# Fitting a helical minibinder to TusB

The site on the bacterial protein TusB poses a problem of mixed chemistry: aromatic rings and valines lie among threonines, glutamines and acidic side chains. A binder has to cover nonpolar surface without crowding it or leaving buried polar groups unpaired.

The target sequence: MLYTVGRSPYQCDFNVIFNLLASGDDILFIQDGVLAGIDGNCYLPALMNHGVTLYVLKEDIEARGLAGQISDKVQVIDYTDFVNLTVKHHQQFAW

The starting 90-residue minibinder: HSYNISAETFEELAEILKEAIKNFEKNKKDKESTRNFAESLAEFFLNARSFVEKGKESESRFESFADVIFSVAERYFGEEQLEEFYYLIQ

Here is the predicted structure of the unmutated complex.
């Protein structure tokens, strides 16, 4: 499943999403959700333990001045990669 | 310069959208170019929705594709272009 997360960990309870994750799921952080990808973020270890792949949208990190602060555990992608994720997954959920 | 979208499959539509985004990102973004791109994004949205209506695609994949389109629109459009875009897709 593709999860698109547009709200920061300070705007919503990320612990709820942990209960939904399965191995092989993709999480893409967009808009304010990109704050969850900052290096040293306490949610990253928990997300990694669920066997999911983490992405952040490059355009949103640049718009917020966060380039260079993103954890190496999170893959930075552009809009063409985002389109490719929509082709990859038959199901998605927007947070 | 408008994008006339002719796609028979979701995969074709996705390829055309990727090219449209790349072209818009590397060219100048004057008011006319941005309005034309807003009209094109609305066409991508409506084409993707039509695949669901015709039974060619799932609602969930359409929603993912629509999320890309909304993200692009919010990244690049000012208030006027966003209003036009949302009017066109209703």
């Amino acid at each position: 499943m593709l999860y698109t997360v547009g709200r920061s960990p300070y705007q919503c309870d990320f612990n709820v999403i942990f209960n939904l994750l399965a191995s092989g799921d993709d999480i893409l952080f967009i808009q304010d959700g990109v704050l969850a990808g900052i290096d040293g973020n306490c949610y990253l270890p928990a997300l990694m333990n669920h066997g999911v792949t983490l992405y952040v949208l490059k355009e949103d990190i640049e718009a917020r001045g966060l380039a260079g602060q993103i954890s190496d555990k999170v893959q930075v992608i552009d809009y063409t990669d985002f389109v490719n994720l929509t082709v990859k997954h038959h199901q998605q959920f927007a947070w | 310069h408008s994008y006339n979208i002719s796609a028979e499959t979701f995969e074709e539509l996705a390829e055309i959208l990727k090219e449209a985004i790349k072209n818009f990102e590397k060219n100048k973004k004057d008011k006319e170019s941005t309005r034309n791109f807003a009209e094109s994004l609305a066409e991508f949205f409506l084409n993707a929705r039509s695949f669901v209506e015709k039974g060619k695609e799932s609602e969930s994949r359409f929603e993912s594709f629509a999320d890309v389109i909304f993200s692009v629109a919010e990244r690049y459009f000012g208030e006027e272009q966003l209003e036009e875009f949302y009017y066109l897709i209703q």

All structures, and all gains or losses in binding, were computed rather than measured. The binder met TusB through its first and third helices and served as the initial running best. Each trial mutated the running best and was compared with it; mutations were carried forward only where stated.

## Phe10 to Asn, Glu74 to Leu

In the binder's first helix, Phe10 lay against target Val87; Glu74, in the third, had no stable partner on TusB. Predicted binding was essentially unchanged. Asn10 gave up the contact and Leu74 only grazed target Gln31, suggesting that the ring was dispensable.

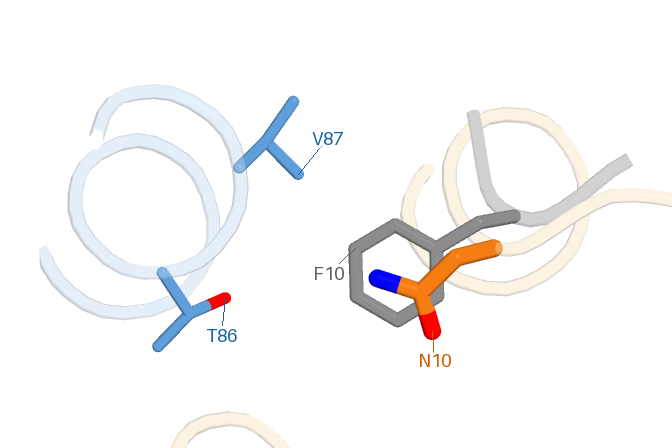
Phe10 to Asn near target Thr86 and Val87, with the old side chain gray, the new orange and target residues blue. The close-ups each come from a single predicted structure, whose polar contacts are dashed; the text counts only contacts that most of the models share.

## Lys18 to Phe, Asp67 to Asn

First-helix Lys18 stretched across target Thr80, Val83 and Asn84, hydrogen-bonding to the last. Third-helix Asp67 brushed target Thr4, Phe82, Gln92 and Ala94. The variant ranked far worse and could not be placed reliably. Phenylalanine cannot supply lysine's hydrogen bond, one possible cause.

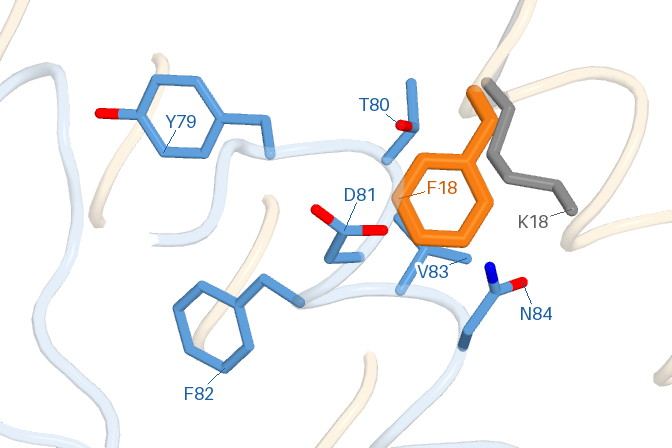
Lys18 to Phe, overlaid on the earlier pose, near target Thr80, Val83 and Asn84.

## Glu25 to Val, Ser64 to Pro

Glu25, in the first helix, sat near the similarly charged target Glu59, while third-helix Ser64 touched target Thr86 and Gln92. Predicted binding was reduced. Pro64 kept those contacts, but binder Ser60 lost its hydrogen bond to the target backbone. Proline may have distorted the helix, outweighing any relief from repulsion.

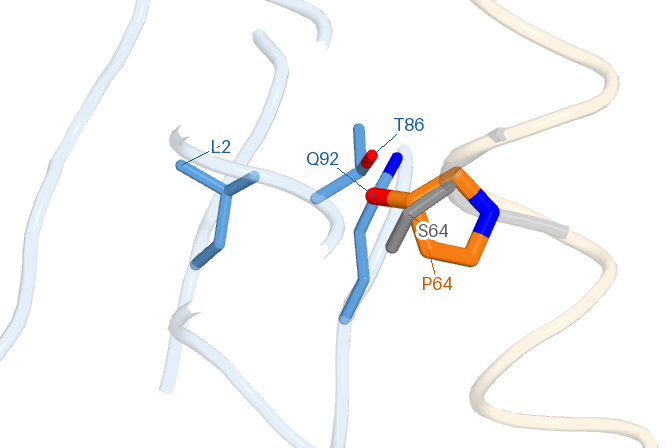
Ser64 to Pro beside target Thr86 and Gln92.

## Ser58 to Arg, Ser71 to Ala

Loop residue Ser58 skimmed target His90, and third-helix Ser71 rested against target Tyr79 and hydrogen-bonded to it. This pair was superior by the score and became the running best. Arg58 reached target Gln91, while Ala71 stayed against Tyr79 without the hydrogen bonds. Either the added reach or a less polar neighbour for the ring could have helped.

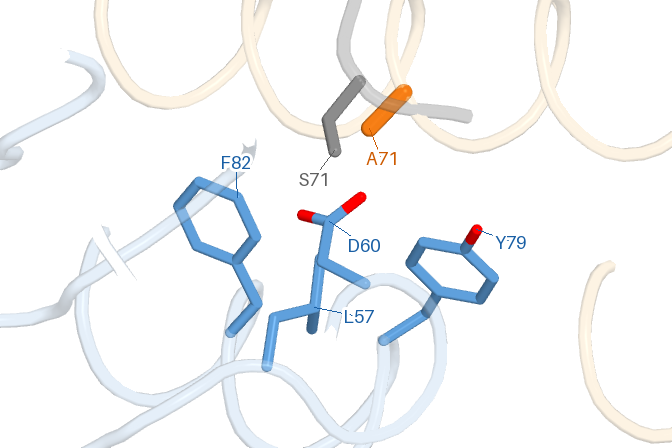
Ser71 to Ala near target Leu57, Tyr79 and Phe82.

## Glu63 to Arg, Asp67 to Arg

Both third-helix acids lightly touched target Gln92, with Asp67 also near target Thr4 and Phe82. The design ranked about the same. Arg67 hydrogen-bonded to Thr4 and met target Ala94, but Arg63 found no partner and binder Arg58 left target Gln91. Gains and losses may have cancelled.

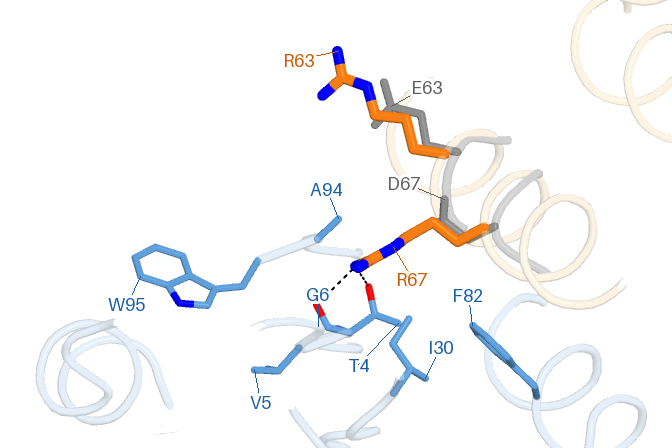
Asp67 to Arg and Glu63 to Arg, with target Thr4, Phe82 and Ala94.

## Phe10 to Tyr, Val72 to Ser

Phe10 now covered target Thr86 and Val87, and third-helix Val72 leaned on target Tyr79. Predicted binding was sharply reduced, with no dependable model of the complex. Serine probably offered Tyr79 too little nonpolar surface, although the hydroxyl added at position 10 could also have mattered.

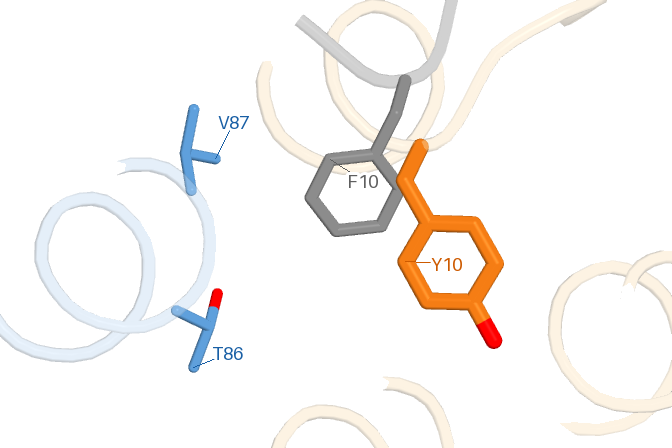
Phe10 to Tyr beside target Thr86 and Val87.

## Leu17 to Tyr, Ala71 to Asn

First-helix Leu17 contacted target Val83, and Ala71 met target Tyr79. The result was far inferior by the score, and its binding geometry was uncertain. Both mutations put larger, more polar groups at nonpolar contacts, where shedding water may have been costly.

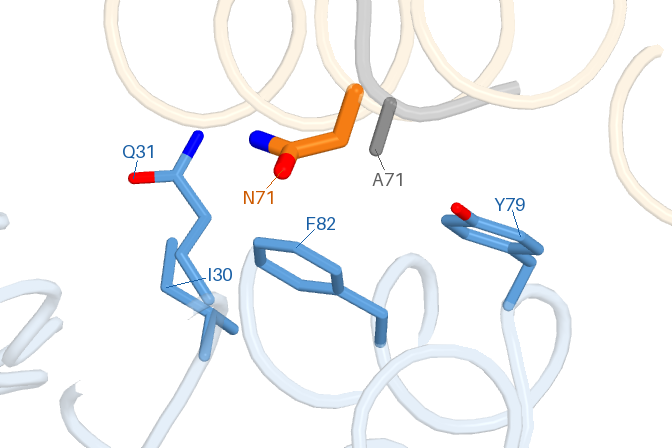
Ala71 to Asn near target Ile30, Tyr79 and Phe82.

## Leu17 to Ile, Arg75 to Phe

Leu17 sat against target Val83, while third-helix Arg75 lay along target Tyr79. The mutations were predicted to weaken binding. Phe75 touched both Tyr79 and target Glu59, but Ile17 scarcely reached Val83. Branching closer to the backbone may have loosened that fit.

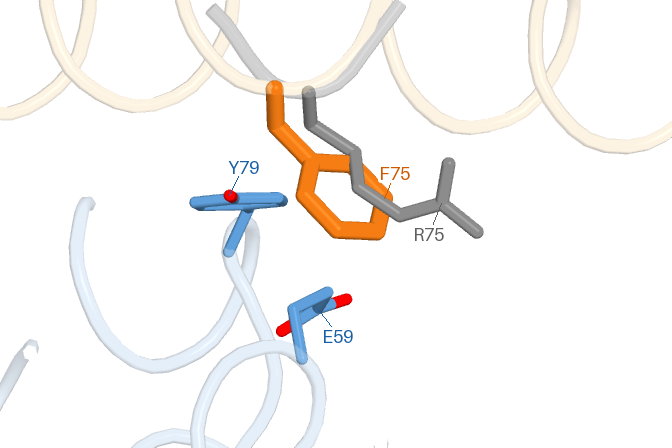
Arg75 to Phe beside target Glu59 and Tyr79.

## Ser64 to His, Val68 to Trp

Ser64 adjoined target Thr86 and Gln92; one helical turn along, Val68 nestled against target Phe82 and Val83. This combination ranked far worse. No trustworthy arrangement emerged, plausibly because two bulky rings could not fit where small side chains had been.

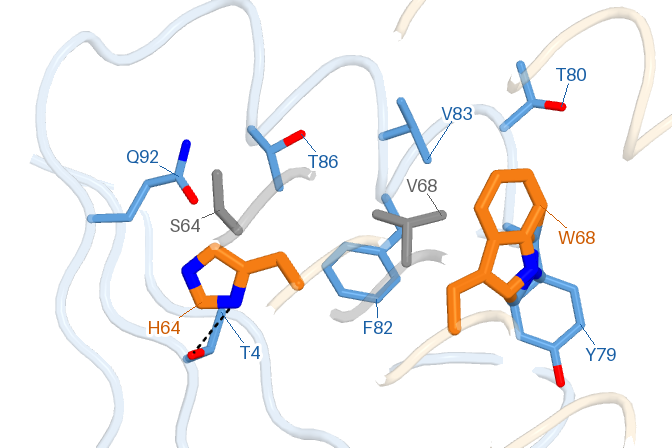
Ser64 to His and Val68 to Trp, with target Phe82, Val83, Thr86 and Gln92.

## Arg61 to Asp, Val68 to Leu

Third-helix Arg61 hydrogen-bonded to the backbone of target Thr86 and Val87 and touched target His90. Val68 faced target Phe82 and Val83. Predicted binding was greatly reduced, leaving the complex poorly defined. Aspartate cannot donate hydrogen bonds to backbone carbonyls, and leucine adds bulk; either might have been responsible.

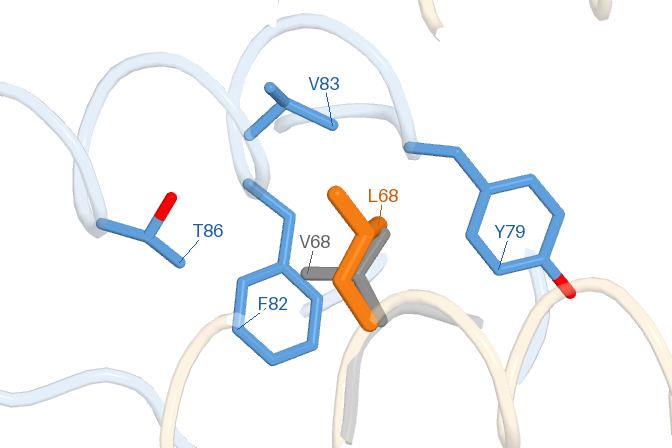
Val68 to Leu, overlaid on the earlier pose, near target Phe82 and Val83.

## Phe65 to Ser, Val72 to Ala

Phe65, in the third helix, just reached target Val83 and Thr86, while Val72 contacted target Tyr79. By the score, the variant was far inferior, and its placement was unreliable. Trimming both hydrophobic side chains may have undermined the interface or the binder's own fold.

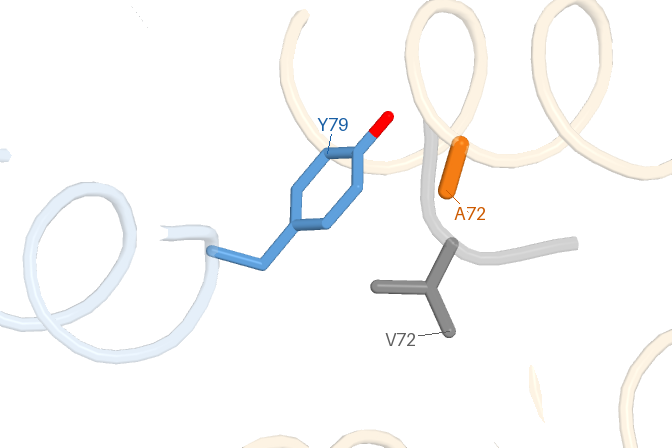
Val72 to Ala beside target Tyr79.

## Leu46 to His, Ala71 to Ser

Second-helix Leu46 had no lasting contact with TusB, whereas Ala71 touched target Tyr79. The design ranked worse. Ser71 restored the hydrogen bonds to Tyr79, and binder Phe10 lost target Thr86. This fitted a nonpolar preference at position 71, though His46 could have disturbed the fold.

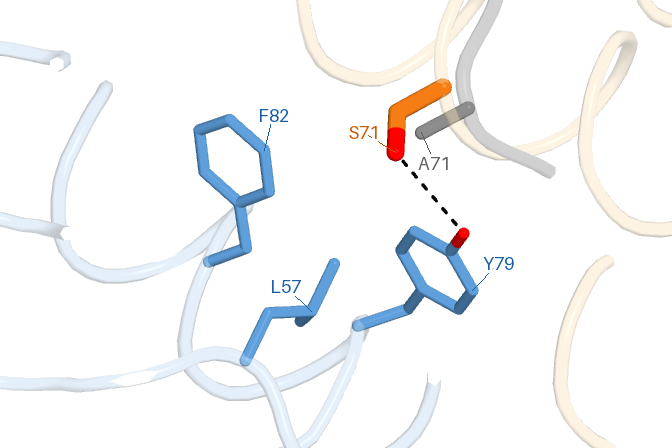
Ala71 to Ser near target Leu57, Tyr79 and Phe82.

## Asp67 to Leu, Ala71 to Met

Asp67 made only glancing contact with target Thr4, Phe82 and Gln92, and Ala71 rested on target Tyr79. Predicted binding was improved, and both mutations entered the running best. Leu67 settled against Thr4 and Phe82, while Met71 extended to target Ile30. The added hydrophobic coverage apparently outweighed contacts lost by binder Phe10 and Arg58, though neither mutation was tested alone.

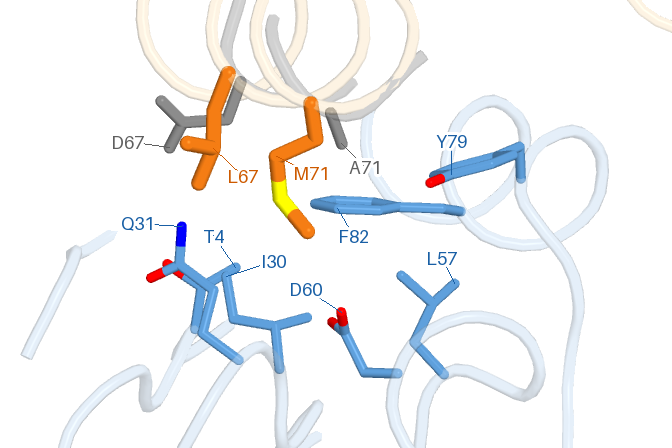
Asp67 to Leu and Ala71 to Met, with target Thr4, Ile30, Tyr79 and Phe82.

## Leu17 to Val, Val72 to Phe

Leu17 met target Val83, and Val72 met target Tyr79. The pair was inferior by the score. Val17 hardly reached its partner; Phe72 kept Tyr79, but binder Ile21 lost that ring and binder Val68 lost Val83. Shortening one side chain while enlarging another may have unsettled their neighbours.

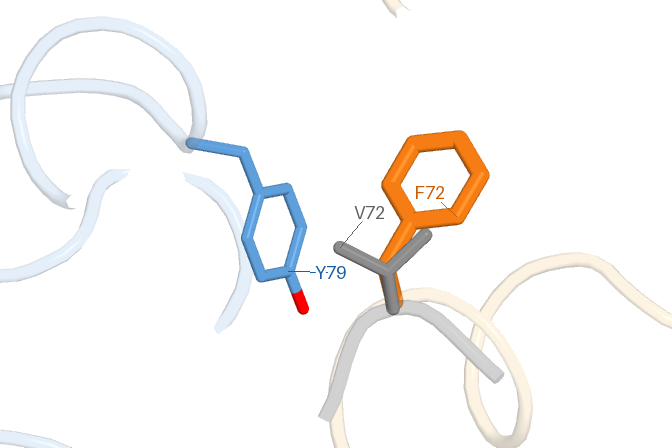
Val72 to Phe beside target Tyr79.

## Phe65 to Ser, Val68 to Tyr

Phe65 grazed target Val83 and Thr86, and Val68 pressed against target Phe82 and Val83. These mutations were predicted to weaken binding severely, and gave no credible complex. Crowding at position 68 and lost internal support from Phe65 were both plausible causes.

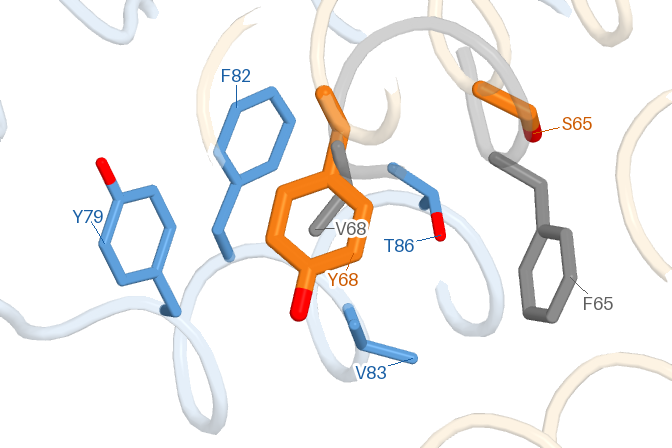
Val68 to Tyr and Phe65 to Ser, with target Phe82, Val83 and Thr86.

## Phe10 to Leu, Ser64 to Gly

Phe10 touched target Val87; Ser64 contacted target Thr86 and Gln92, hydrogen-bonding to the latter. The variant ranked better and became the running best. Leu10 retained Val87, which binder Ala14 now also met, while Gly64 made little contact. Binder Met71 gained target Phe82, and binder Arg61 exchanged a backbone hydrogen bond at target Thr86 for one at target His89. Smaller residues may have let the helices seat more closely.

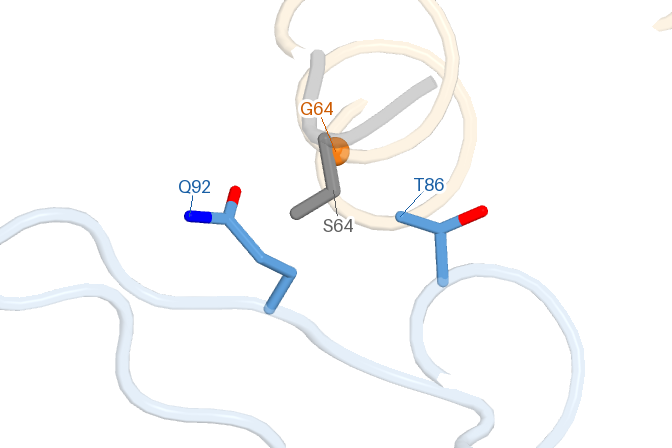
Ser64 to Gly beside target Thr86 and Gln92.

## Leu10 to Ile, Ile21 to Ser

In the first helix, Leu10 contacted target Val87 and Ile21 spanned target Tyr79 and Thr80. Predicted binding was greatly reduced, with no reliable bound structure. Since position 10 had tolerated even asparagine, losing the hydrophobic Ile21 seemed the likelier cause, but remained unproven.

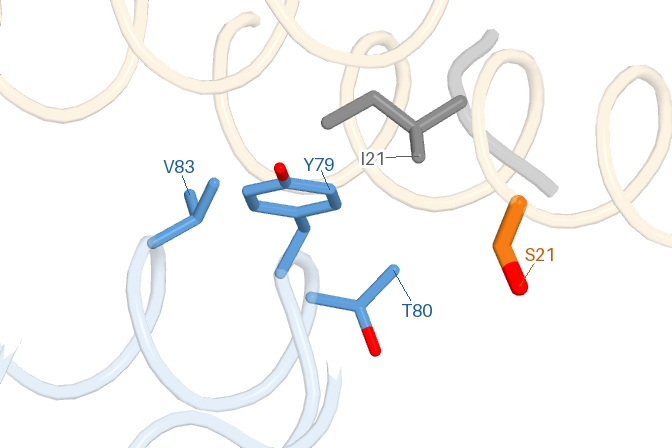
Ile21 to Ser, overlaid on the earlier pose, near target Tyr79 and Thr80.

## Ser60 to Glu, Val68 to Leu

Third-helix Ser60 skirted target His90, Gln91 and Gln92, while Val68 sat on target Phe82 and Val83. The design ranked far worse. Glu60 only brushed Gln92 and Leu68 kept both partners, but binder Leu67 lost Phe82. Crowding was possible, though these modest shifts did not explain so large a drop.

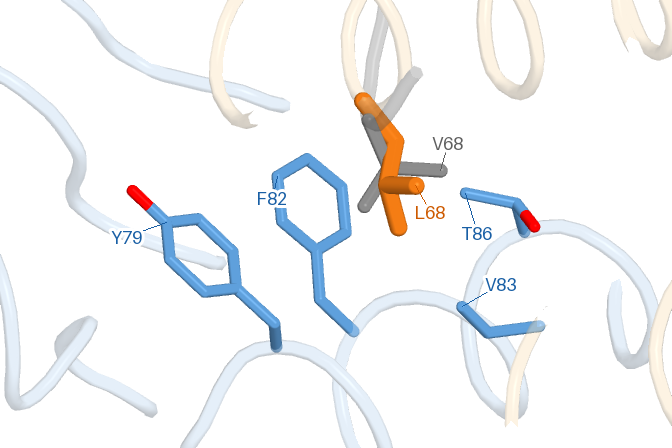
Val68 to Leu beside target Phe82 and Val83.

## Gly64 to Thr, Val72 to Trp

Gly64 lay just within reach of target Thr86 and Gln92, and Val72 abutted target Tyr79. Together the mutations were predicted to weaken binding. Both new side chains engaged those partners, yet binder Ile21, Leu67 and Val68 lost target Thr80, Thr4 and Val83, respectively. The extra bulk probably shifted the binder, at a cost that contacts gained elsewhere did not repay.

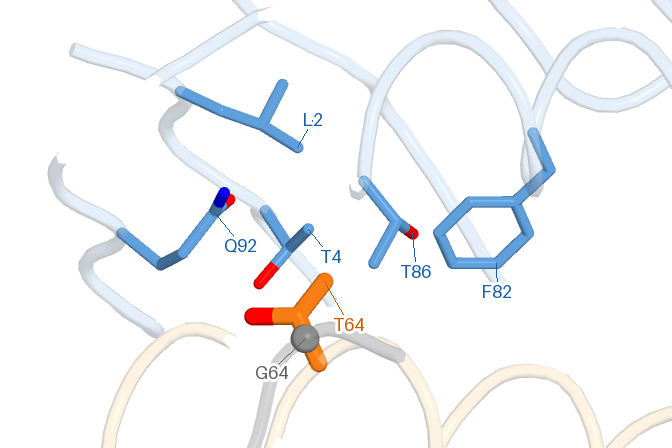
Gly64 to Thr near target Thr86 and Gln92.

## What TusB wants from a binder

The overall best design combined Phe10 to Leu, Ser58 to Arg, Ser64 to Gly, Asp67 to Leu and Ser71 to Met. It ranked far better than the start, with a confidently predicted interface.

Its sequence: HSYNISAETLEELAEILKEAIKNFEKNKKDKESTRNFAESLAEFFLNARSFVEKGKERESRFEGFALVIFMVAERYFGEEQLEEFYYLIQ

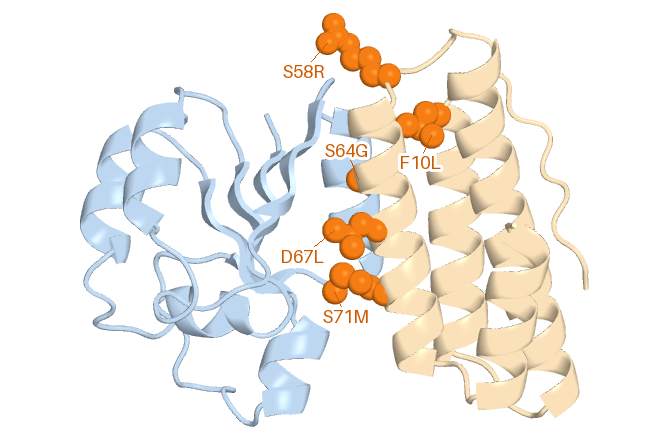
The final complex, with TusB pale blue, the binder pale orange and side chains that differ from the start as orange spheres.

Because mutations came in pairs, preferences at single positions remained inferences. The predictions favored closely fitted hydrophobic coverage of target Tyr79, Phe82, Val83 and Val87, supplied by binder Leu10, Ala14, Leu17, Ile21, Val68 and Val72, with binder Arg75 and Tyr76 also against the tyrosine. They favored nonpolar side chains at binder positions 67 and 71, extending toward target Thr4 and Ile30, and minimal bulk at 64. Around this patch, the best design used long, basic side chains: Lys18 hydrogen-bonded to target Asn84, Arg61 bonded to the target backbone, and Arg58 lay against target Gln91.

The predictions disfavored designs that enlarged binder Val68, made Val72 either smaller or aromatic, replaced Leu17, or put polar residues at 21, 65 or 71. Overall, they favored side chains of the right size over added bulk or extra hydrogen bonds.